User: The target is a metal-binding protein from Neisseriales.

Target sequence: MNTPQRLAVIGALIFSGHALAAQGTLYKDPNCGCCTAWAEHLQGKGITLQVEPSRELASVRSRFGVPSDMGACHTARIGGYTFEGHVPADLVQKVLHDKPKNLVGLAVPGMPPGSPGMEGMGKVAYKVYAFDKTGKRFVYAER

Starting binder sequence: GEEEFYRSLPPANQAIWEKARRQASSPRIRRYLRKPPEGLSEEARQQFLYDLWMAMREEAAAQ

Predicted structure:
Amino acid sequence: MNTPQRLAVIGALIFSGHALAAQGTLYKDPNCGCCTAWAEHLQGKGITLQVEPSRELASVRSRFGVPSDMGACHTARIGGYTFEGHVPADLVQKVLHDKPKNLVGLAVPGMPPGSPGMEGMGKVAYKVYAFDKTGKRFVYAER
Amino acid sequence: GEEEFYRSLPPANQAIWEKARRQASSPRIRRYLRKPPEGLSEEARQQFLYDLWMAMREEAAAQ
């Protein structure tokens, strides 16, 4: 009496590409050096940005929902979210992972010493703000 | 002038200027402090501050 051999499990090594590199667009003045330093921080964490030169970032911020008083030196669009200024990559990744439905993005106003791309001469505490489609904001993280 | 330029900066960027003042013994840093940009866009002013920041780092690394 032959027993069926129907459940042979052959283990194949399959390396899934589940750690996908995120890609986005960086809007910056062509001569912006601080934007490059921030982009390198993101690339070191697997987020690659294509540069879109812009000389009128105020209109870019308005188009992508950044409140007018939260501007910085660059605006990034990644995974349908807006990231203004020197936002730490771990928070960018958290937003892209969580995919919050009511959030437009995150912002760090100015160029705080010690924020990503502004290392090497000490640190000041700074806030990372989240903002929604109505322009309402709240503190998302403190660094 | 310098006071008007400083007051126009967000607090994070004022911190950069304040750190630069503590390096004013350096002629390179002093040149930045004497010529704050006027009539420049917000983006160009931020680039000026980043250039100053990089100069400060280079001076500190040479010490």
């Amino acid at each position: 009496m032959n027993t069926p051999q129907r459940l042979a499990v052959i283990g194949a090594l399959i390396f899934s590409g589940h750690a996908l590199a995120a890609q986005g667009t960086l809007y910056k003045d062509p001569n912006c050096g601080c934007c490059t330093a921030w982009a390198e921080h993101l690339q070191g964490k697997g987020i690659t940005l294509q540069v879109e030169p812009s000389r009128e970032l105020a209109s870019v911020r308005s188009r992508f929902g950044v409140p007018s008083d939260m501007g910085a030196c660059h605006t990034a669009r990644i995974g349908g979210y807006t990231f203004e200024g020197h936002v730490p990559a771990d928070l960018v990744q958290k937003v892209l992972h969580d995919k919050p439905k009511n959030l437009v993005g995150l912002a760090v106003p100015g160029m705080p010493p010690g924020s990503p791309g502004m290392e090497g001469m000490g640190k000041v505490a700074y806030k990372v703000y989240a903002f929604d489609k109505t322009g309402k904001r709240f503190v998302y993280a403190e660094r | 002038g310098e006071e008007e330029f400083y007051r126009s900066l967000p607090p994070a960027n004022q911190a950069i200027w304040e750190k630069a003042r503590r390096q004013a013994s350096s002629p390179r840093i002093r040149r930045y402090l004497r010529k704050p940009p006027e009539g420049l866009s917000e983006e160009a002013r931020q680039q000026f501050l980043y250039d100053l920041w990089m100069a400060m780092r280079e001076e500190a690394a040479a010490q």

Every structure and every effect on binding described here is computed, not measured in an experiment.

In the first round, would A60R be predicted to mature affinity?

Expert: Yes, predicted affinity improves, and A60R is carried forward. Binder position 60, in helix 4, rests against target M121 both before and after. Arginine's long aliphatic stem may cover more of that methionine than alanine's methyl can.

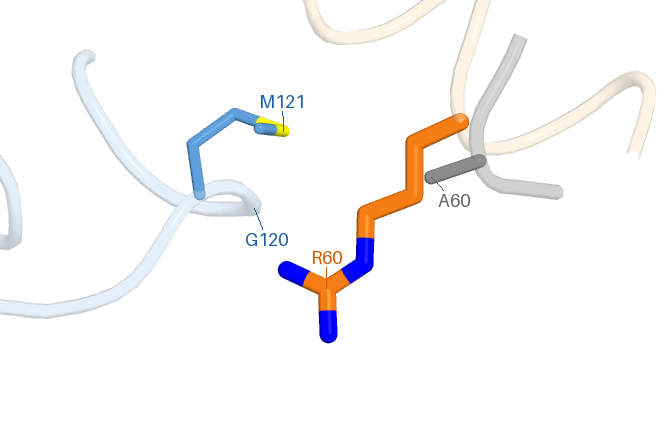
A60R near target G120 and M121, with the old side chain gray, the new one orange and target residues blue. Dashes in these pictures mark polar contacts in a single prediction; some don't hold up in repeat predictions, and the text doesn't count them.

User: Which direction does predicted affinity move with Y50F?

Expert: Downward, so Y50 stays. This helix 4 tyrosine lies against target G33, C34 and M118. Phenylalanine keeps those neighbors and adds M111, so the contacts don't explain the loss. The missing hydroxyl seems to matter, although it has no evident hydrogen-bond partner on the target.

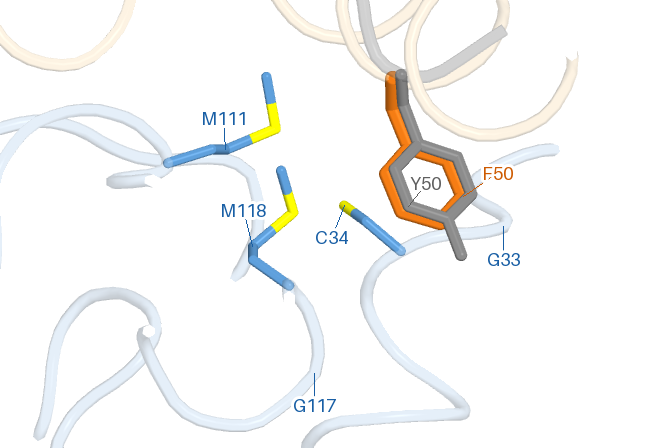
Y50F beside target G33, C34, M111 and M118.

User: How does modelled binding shift, if at all, with N13D+K19M+W53Y+R60A?

Expert: It hardly shifts, and the set is not kept. In helix 2, D13 preserves asparagine's hydrogen bond to the backbone of target M111 and adds contact with G110, while M19 stays on P113 but loses lysine's bond to the M121 backbone. In helix 4, Y53 keeps tryptophan's neighbors and adds backbone bonds to target M118, E119 and M121, whereas A60 only grazes M121. Gains and losses may cancel.

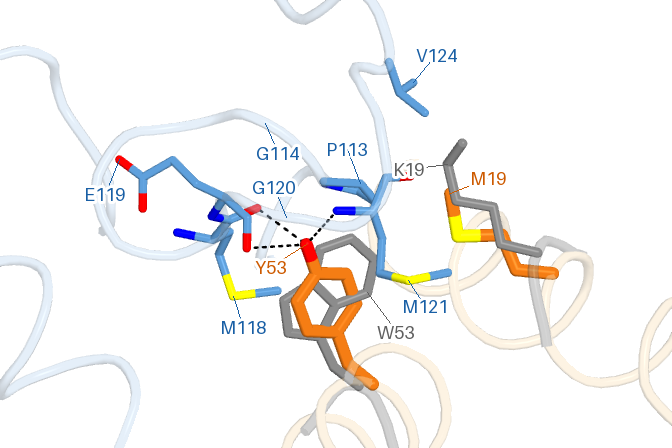
W53Y and K19M around target P113, M118, E119 and M121.

User: Is M56L expected to be affinity-maturing?

Expert: No, it erodes predicted affinity and is dropped. Either side chain reaches from helix 4 to target M121, so no partner is lost. Flexible, unbranched methionine may simply fit against it better than leucine does.

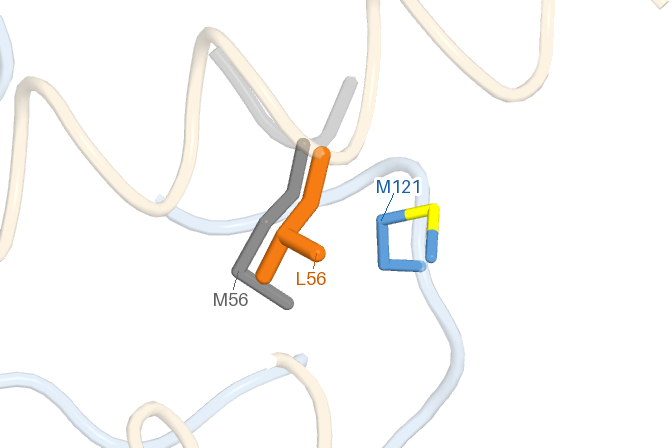
M56L next to target M121.

User: Which way does computed affinity go with I16N+E42D+E43S+W53A?

Expert: Sharply downward, and the complex can no longer be modelled reliably. In the best design so far, binder I16 and W53 cover target P113 and M118, binder E42 forms a salt bridge with target R61, and binder E43 leans on target L57. Removing so much hydrophobic surface is a plausible cause, though no single mutation can be blamed. All are discarded.

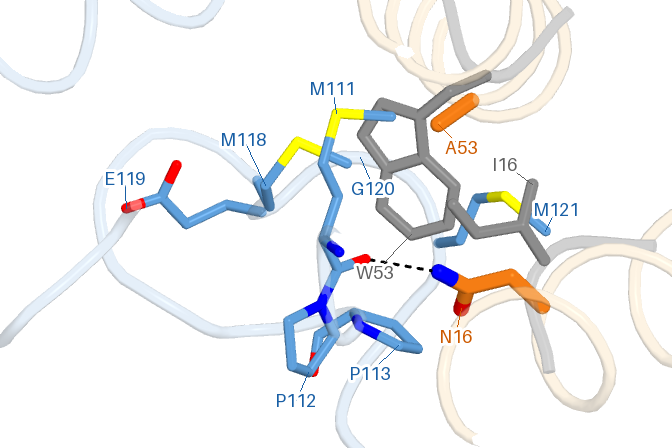
W53A and I16N near target M111, P113, M118 and M121.

User: Can you tell me how predicted binding shifts with W53F?

Expert: It shifts upward, and W53F joins the best design so far. Phenylalanine keeps tryptophan's contacts with target P113, M118 and M121 and also meets E119. The smaller ring may settle more snugly against this loop, whose proline and methionines suit an aromatic face.

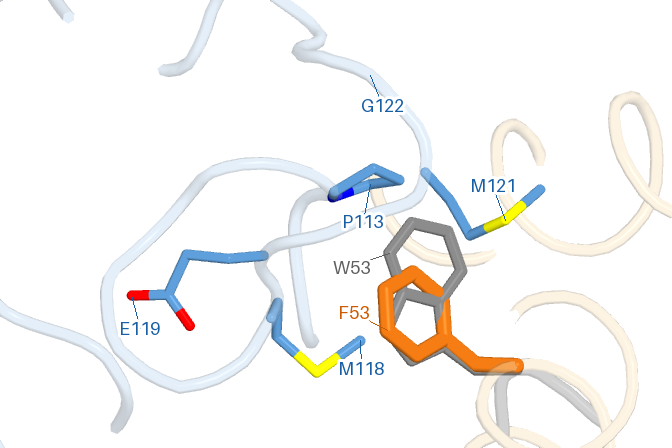
W53F among target P113, M118, E119 and M121.

User: Would P10V+K19M+Q46E+R57K count as affinity-maturing in the predictions?

Expert: Yes, predicted affinity rises, and all four are carried forward. V10, in a binder loop, only brushes target P109 and G110. M19 trades lysine's backbone bond to target M121 for nonpolar contact with it. In helix 4, E46 retains glutamine's hydrogen bond to the target C73 backbone, loses the one to A72, and now nestles against A72 and M111 as well as C73. K57, like arginine, bonds to the target E119 backbone and lies along G120 and M121. Closer packing at 19 and 46 could help, but the credit belongs to the set.

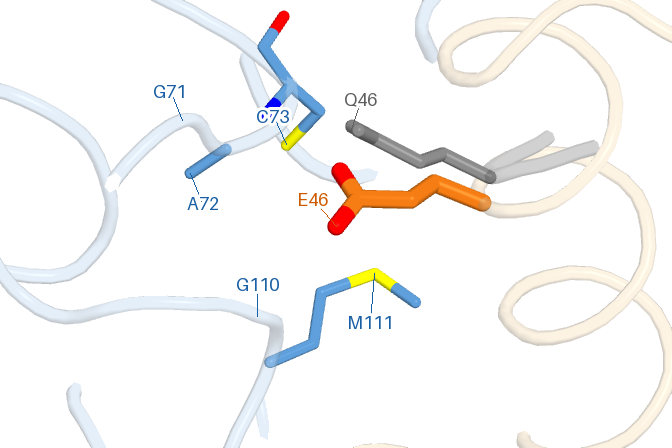
Q46E beside target A72, C73 and M111.

User: Where does predicted affinity move with R34E?

Expert: Essentially nowhere, so R34 stays. Neither side chain at this helix 3 position has a lasting contact with the target, which probably explains why reversing the charge matters so little.

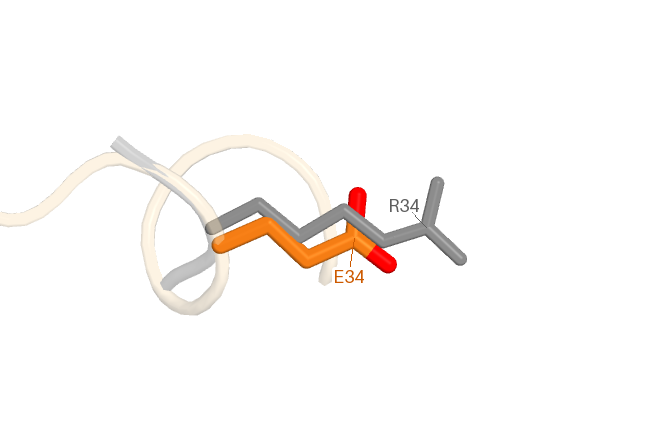
R34E, with no target residue close enough to draw.

User: How does computed binding shift with I16V+Q47M+Y50H+F53A?

Expert: It shifts downward, and the set is rejected. V16 loses target M111, while A53 gives up P113 and M118. M47 exchanges glutamine's bond to the target G33 backbone for contact with D29. H50 bonds to G33 instead, but leaves M118. Elsewhere, binder M19 slides from target M121 to G122 and K123, and binder K57 loses its bond to E119. The smaller side chains seem to loosen the hold on the methionine-rich loop.

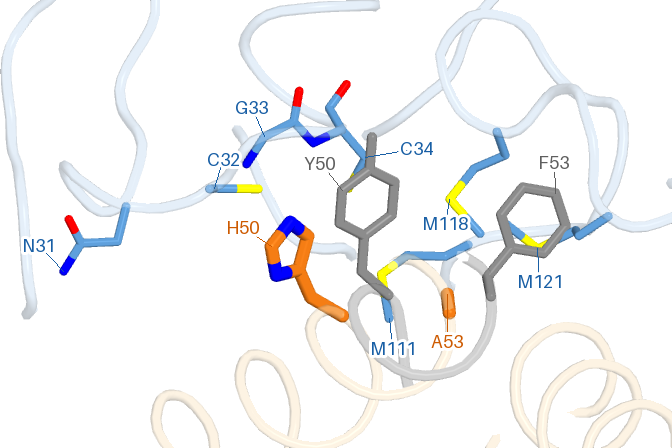
Y50H and F53A near target G33, C34, M111, M118 and M121.

User: Is N13S+E43S+E46A+K57R predicted to mature affinity?

Expert: No, predicted affinity erodes, so none is kept. S13 preserves the backbone bond to target M111, and R57 matches lysine's contacts. However, S43 leaves target L57, and A46 loses the C73 bond, only skimming C73 and M111. The shortened side chains at 43 and 46 are the likelier culprits, though neither is tested alone.

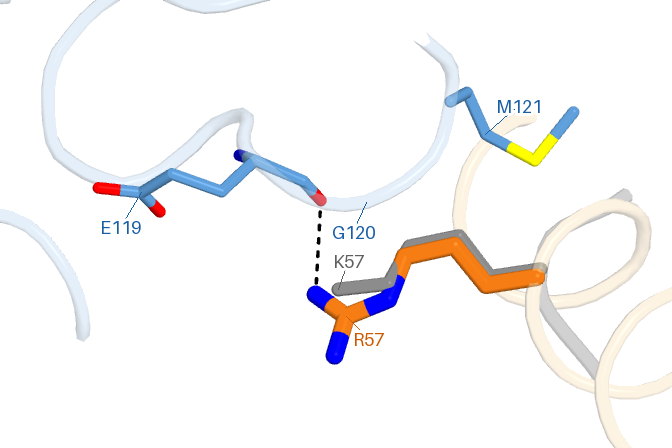
K57R alongside target E119, G120 and M121.

User: Which direction does modelled affinity take with A15V+E42D+F53Q+R60Y?

Expert: Steeply downward, with no trustworthy placement of the binder, and the set is dropped. Before the change, binder A15 sits against target P113 and V124, where valine might crowd it. Aspartate at 42 may fall short of target R61, glutamine at 53 puts a polar group on a hydrophobic patch, and tyrosine at 60 replaces a helpful arginine at M121. Any of these could contribute.

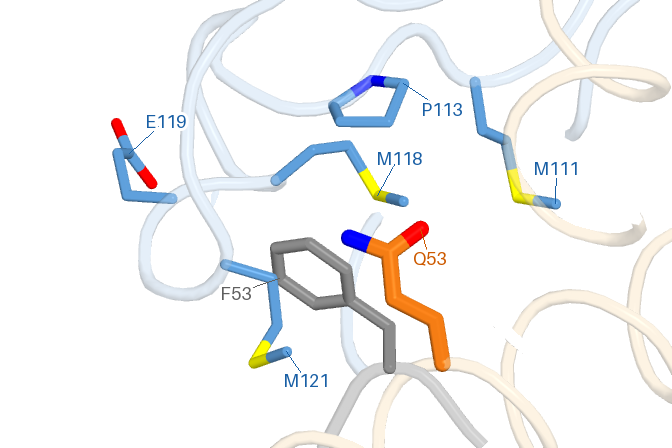
F53Q among target P113, M118 and M121.

User: Does predicted binding shift with E2Q?

Expert: Not appreciably, and E2 stays. This helix 1 position makes no persistent contact with the target as either residue. Binder A12 loses its contact with target G110, apparently at little cost.

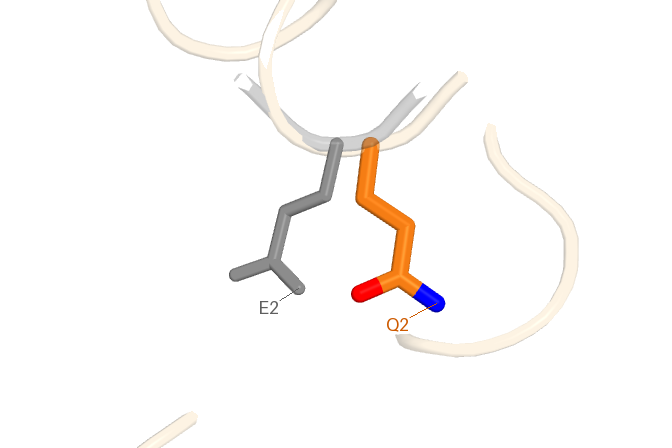
E2Q, with no target residue near enough to show.

User: Would E46V+L49S+Y50W+R60N be expected to mature affinity?

Expert: No, it erodes predicted affinity severely and is not kept. V46 still meets target C73 and M111, but loses A72 and cannot form the side-chain bond to C73. S49 grazes target M111 as leucine does, W50 has the same partners as tyrosine, and N60 remains on M121. The lost bond may contribute, as might the bulkier ring, but the contacts only partly explain so large a fall.

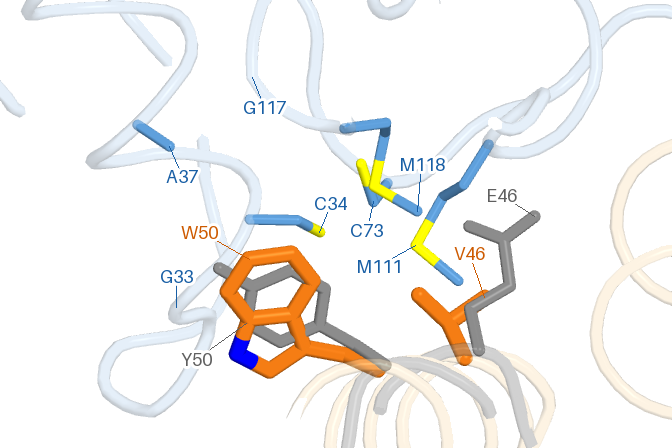
Y50W and E46V near target G33, C34, C73, M111 and M118.

User: Which way does predicted affinity move with V10Y+I16L+Q23Y+E46M?

Expert: Far downward, so the set is discarded. Y10 has no stable target contact, and L16 loses target M111, although Y23 in helix 2 gains a firmer contact with M121. M46 fills glutamate's place against target A72, C73 and M111 without the hydrogen bond. This suggests that packing alone is not enough at 46, though the change at 16 could matter just as much.

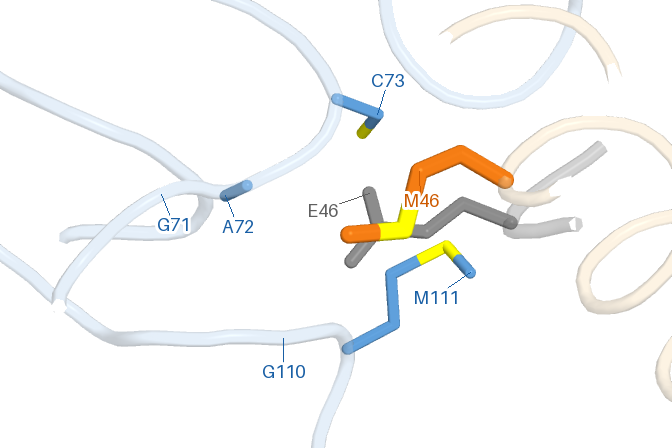
E46M beside target A72, C73 and M111.

User: How does modelled binding shift, if at all, with E43P?

Expert: It stays about level, and E43 is retained. Glutamate rests on target L57, whereas proline meets D29. Proline often disrupts helices, but this position is near the start of helix 4, where it is more easily accommodated. The L57 contact looks dispensable, which points more toward E46A in the earlier N13S+E43S+E46A+K57R loss.

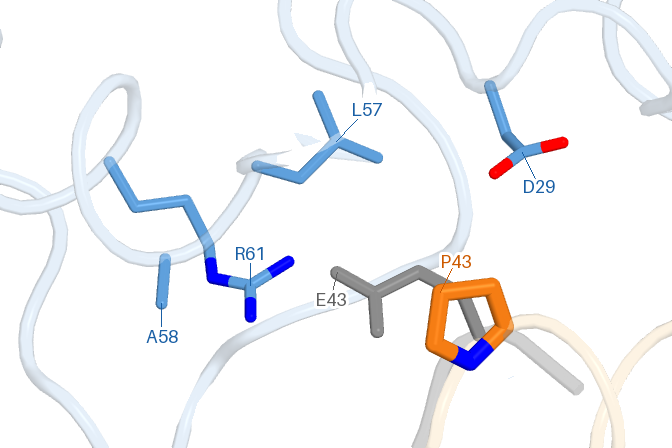
E43P near target D29 and L57.

User: Do the predictions make E43K+E46D+F53L+K57R an affinity-maturing change?

Expert: No, predicted affinity drops a long way, and the set is rejected. K43 gains a salt bridge with target D29 but comes close to the like-charged R55. D46 keeps only target M111, probably being too short to reach the C73 backbone. L53 loses target M118, and R57 loses both the E119 bond and M121. Binder M19 and Y50 also slip off target M121 and G33, respectively. The new salt bridge evidently cannot offset such widespread loosening.

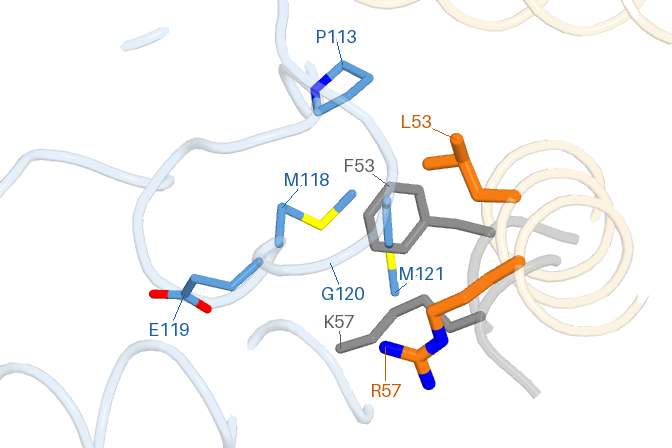
F53L and K57R around target P113, M118, E119, G120 and M121.

User: In which direction does computed affinity move with A15M+I16R+L49A+R60K?

Expert: Strongly downward, and the binder's position becomes too uncertain to read new contacts from, so none is kept. In the best design so far, A15 fits against target P113 and V124, and I16 against M111 and P113. Methionine may be too large for the first site, and arginine would bring a charge into the second. L49A and R60K alter a slight contact with target M111 and the packing against M121, and their shares cannot be separated.

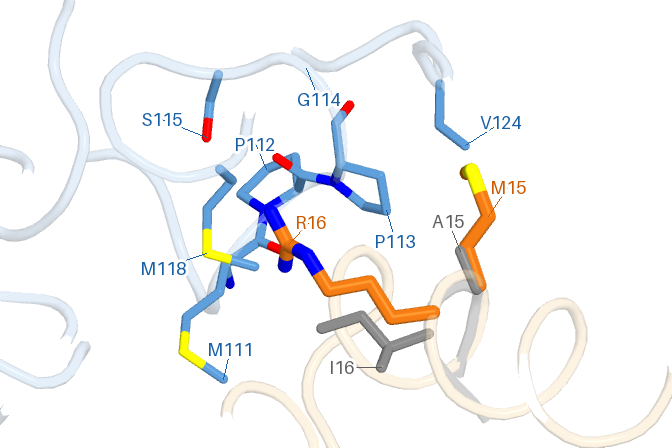
I16R and A15M laid onto the earlier design's pose, near target M111, P113, M118 and V124.

User: Which design comes out best overall?

Expert: The one carrying P10V+K19M+Q46E+W53F+R57K+A60R. It is predicted to bind far better than the starting design, with a confidently modelled interface.

Final sequence: GEEEFYRSLVPANQAIWEMARRQASSPRIRRYLRKPPEGLSEEAREQFLYDLFMAMKEERAAQ

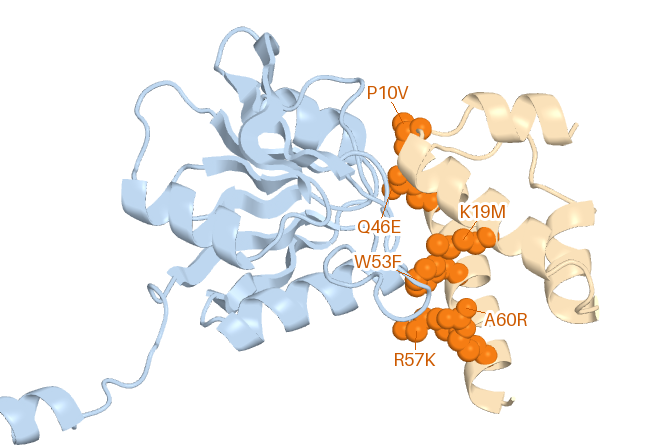
The whole final complex, with the target pale blue, the binder pale orange and side chains that differ from the start as orange spheres.

User: What does this target want from a binder?

Expert: The predictions favor hydrophobic coverage of the target loop bearing M111, P113, M118 and M121, supplied by binder helices 2 and 4. Single mutations give the clearest preferences: phenylalanine over tryptophan at binder position 53, tyrosine over phenylalanine at 50, methionine over leucine at 56, and arginine over alanine at 60. Grouped mutations suggest, less firmly, a small residue at 15, isoleucine at 16 and methionine at 19.

Around that patch, the favored design uses polar side chains to reach the target's backbone: binder N13 to M111, E46 to C73, Q47 to G33, and K57 to E119. Binder E42 adds a salt bridge with target R61. Position 46 appears to need both length and hydrogen bonding, since every set that puts a shorter or nonpolar residue there fares worse.

Binder positions 2, 34 and 43 tolerate the single mutations tried but gain nothing from them. The predictions argue against a non-aromatic residue at 53, a polar or charged one at 16, and giving up the C73 backbone bond, though each of these warnings rests on mutations made in groups.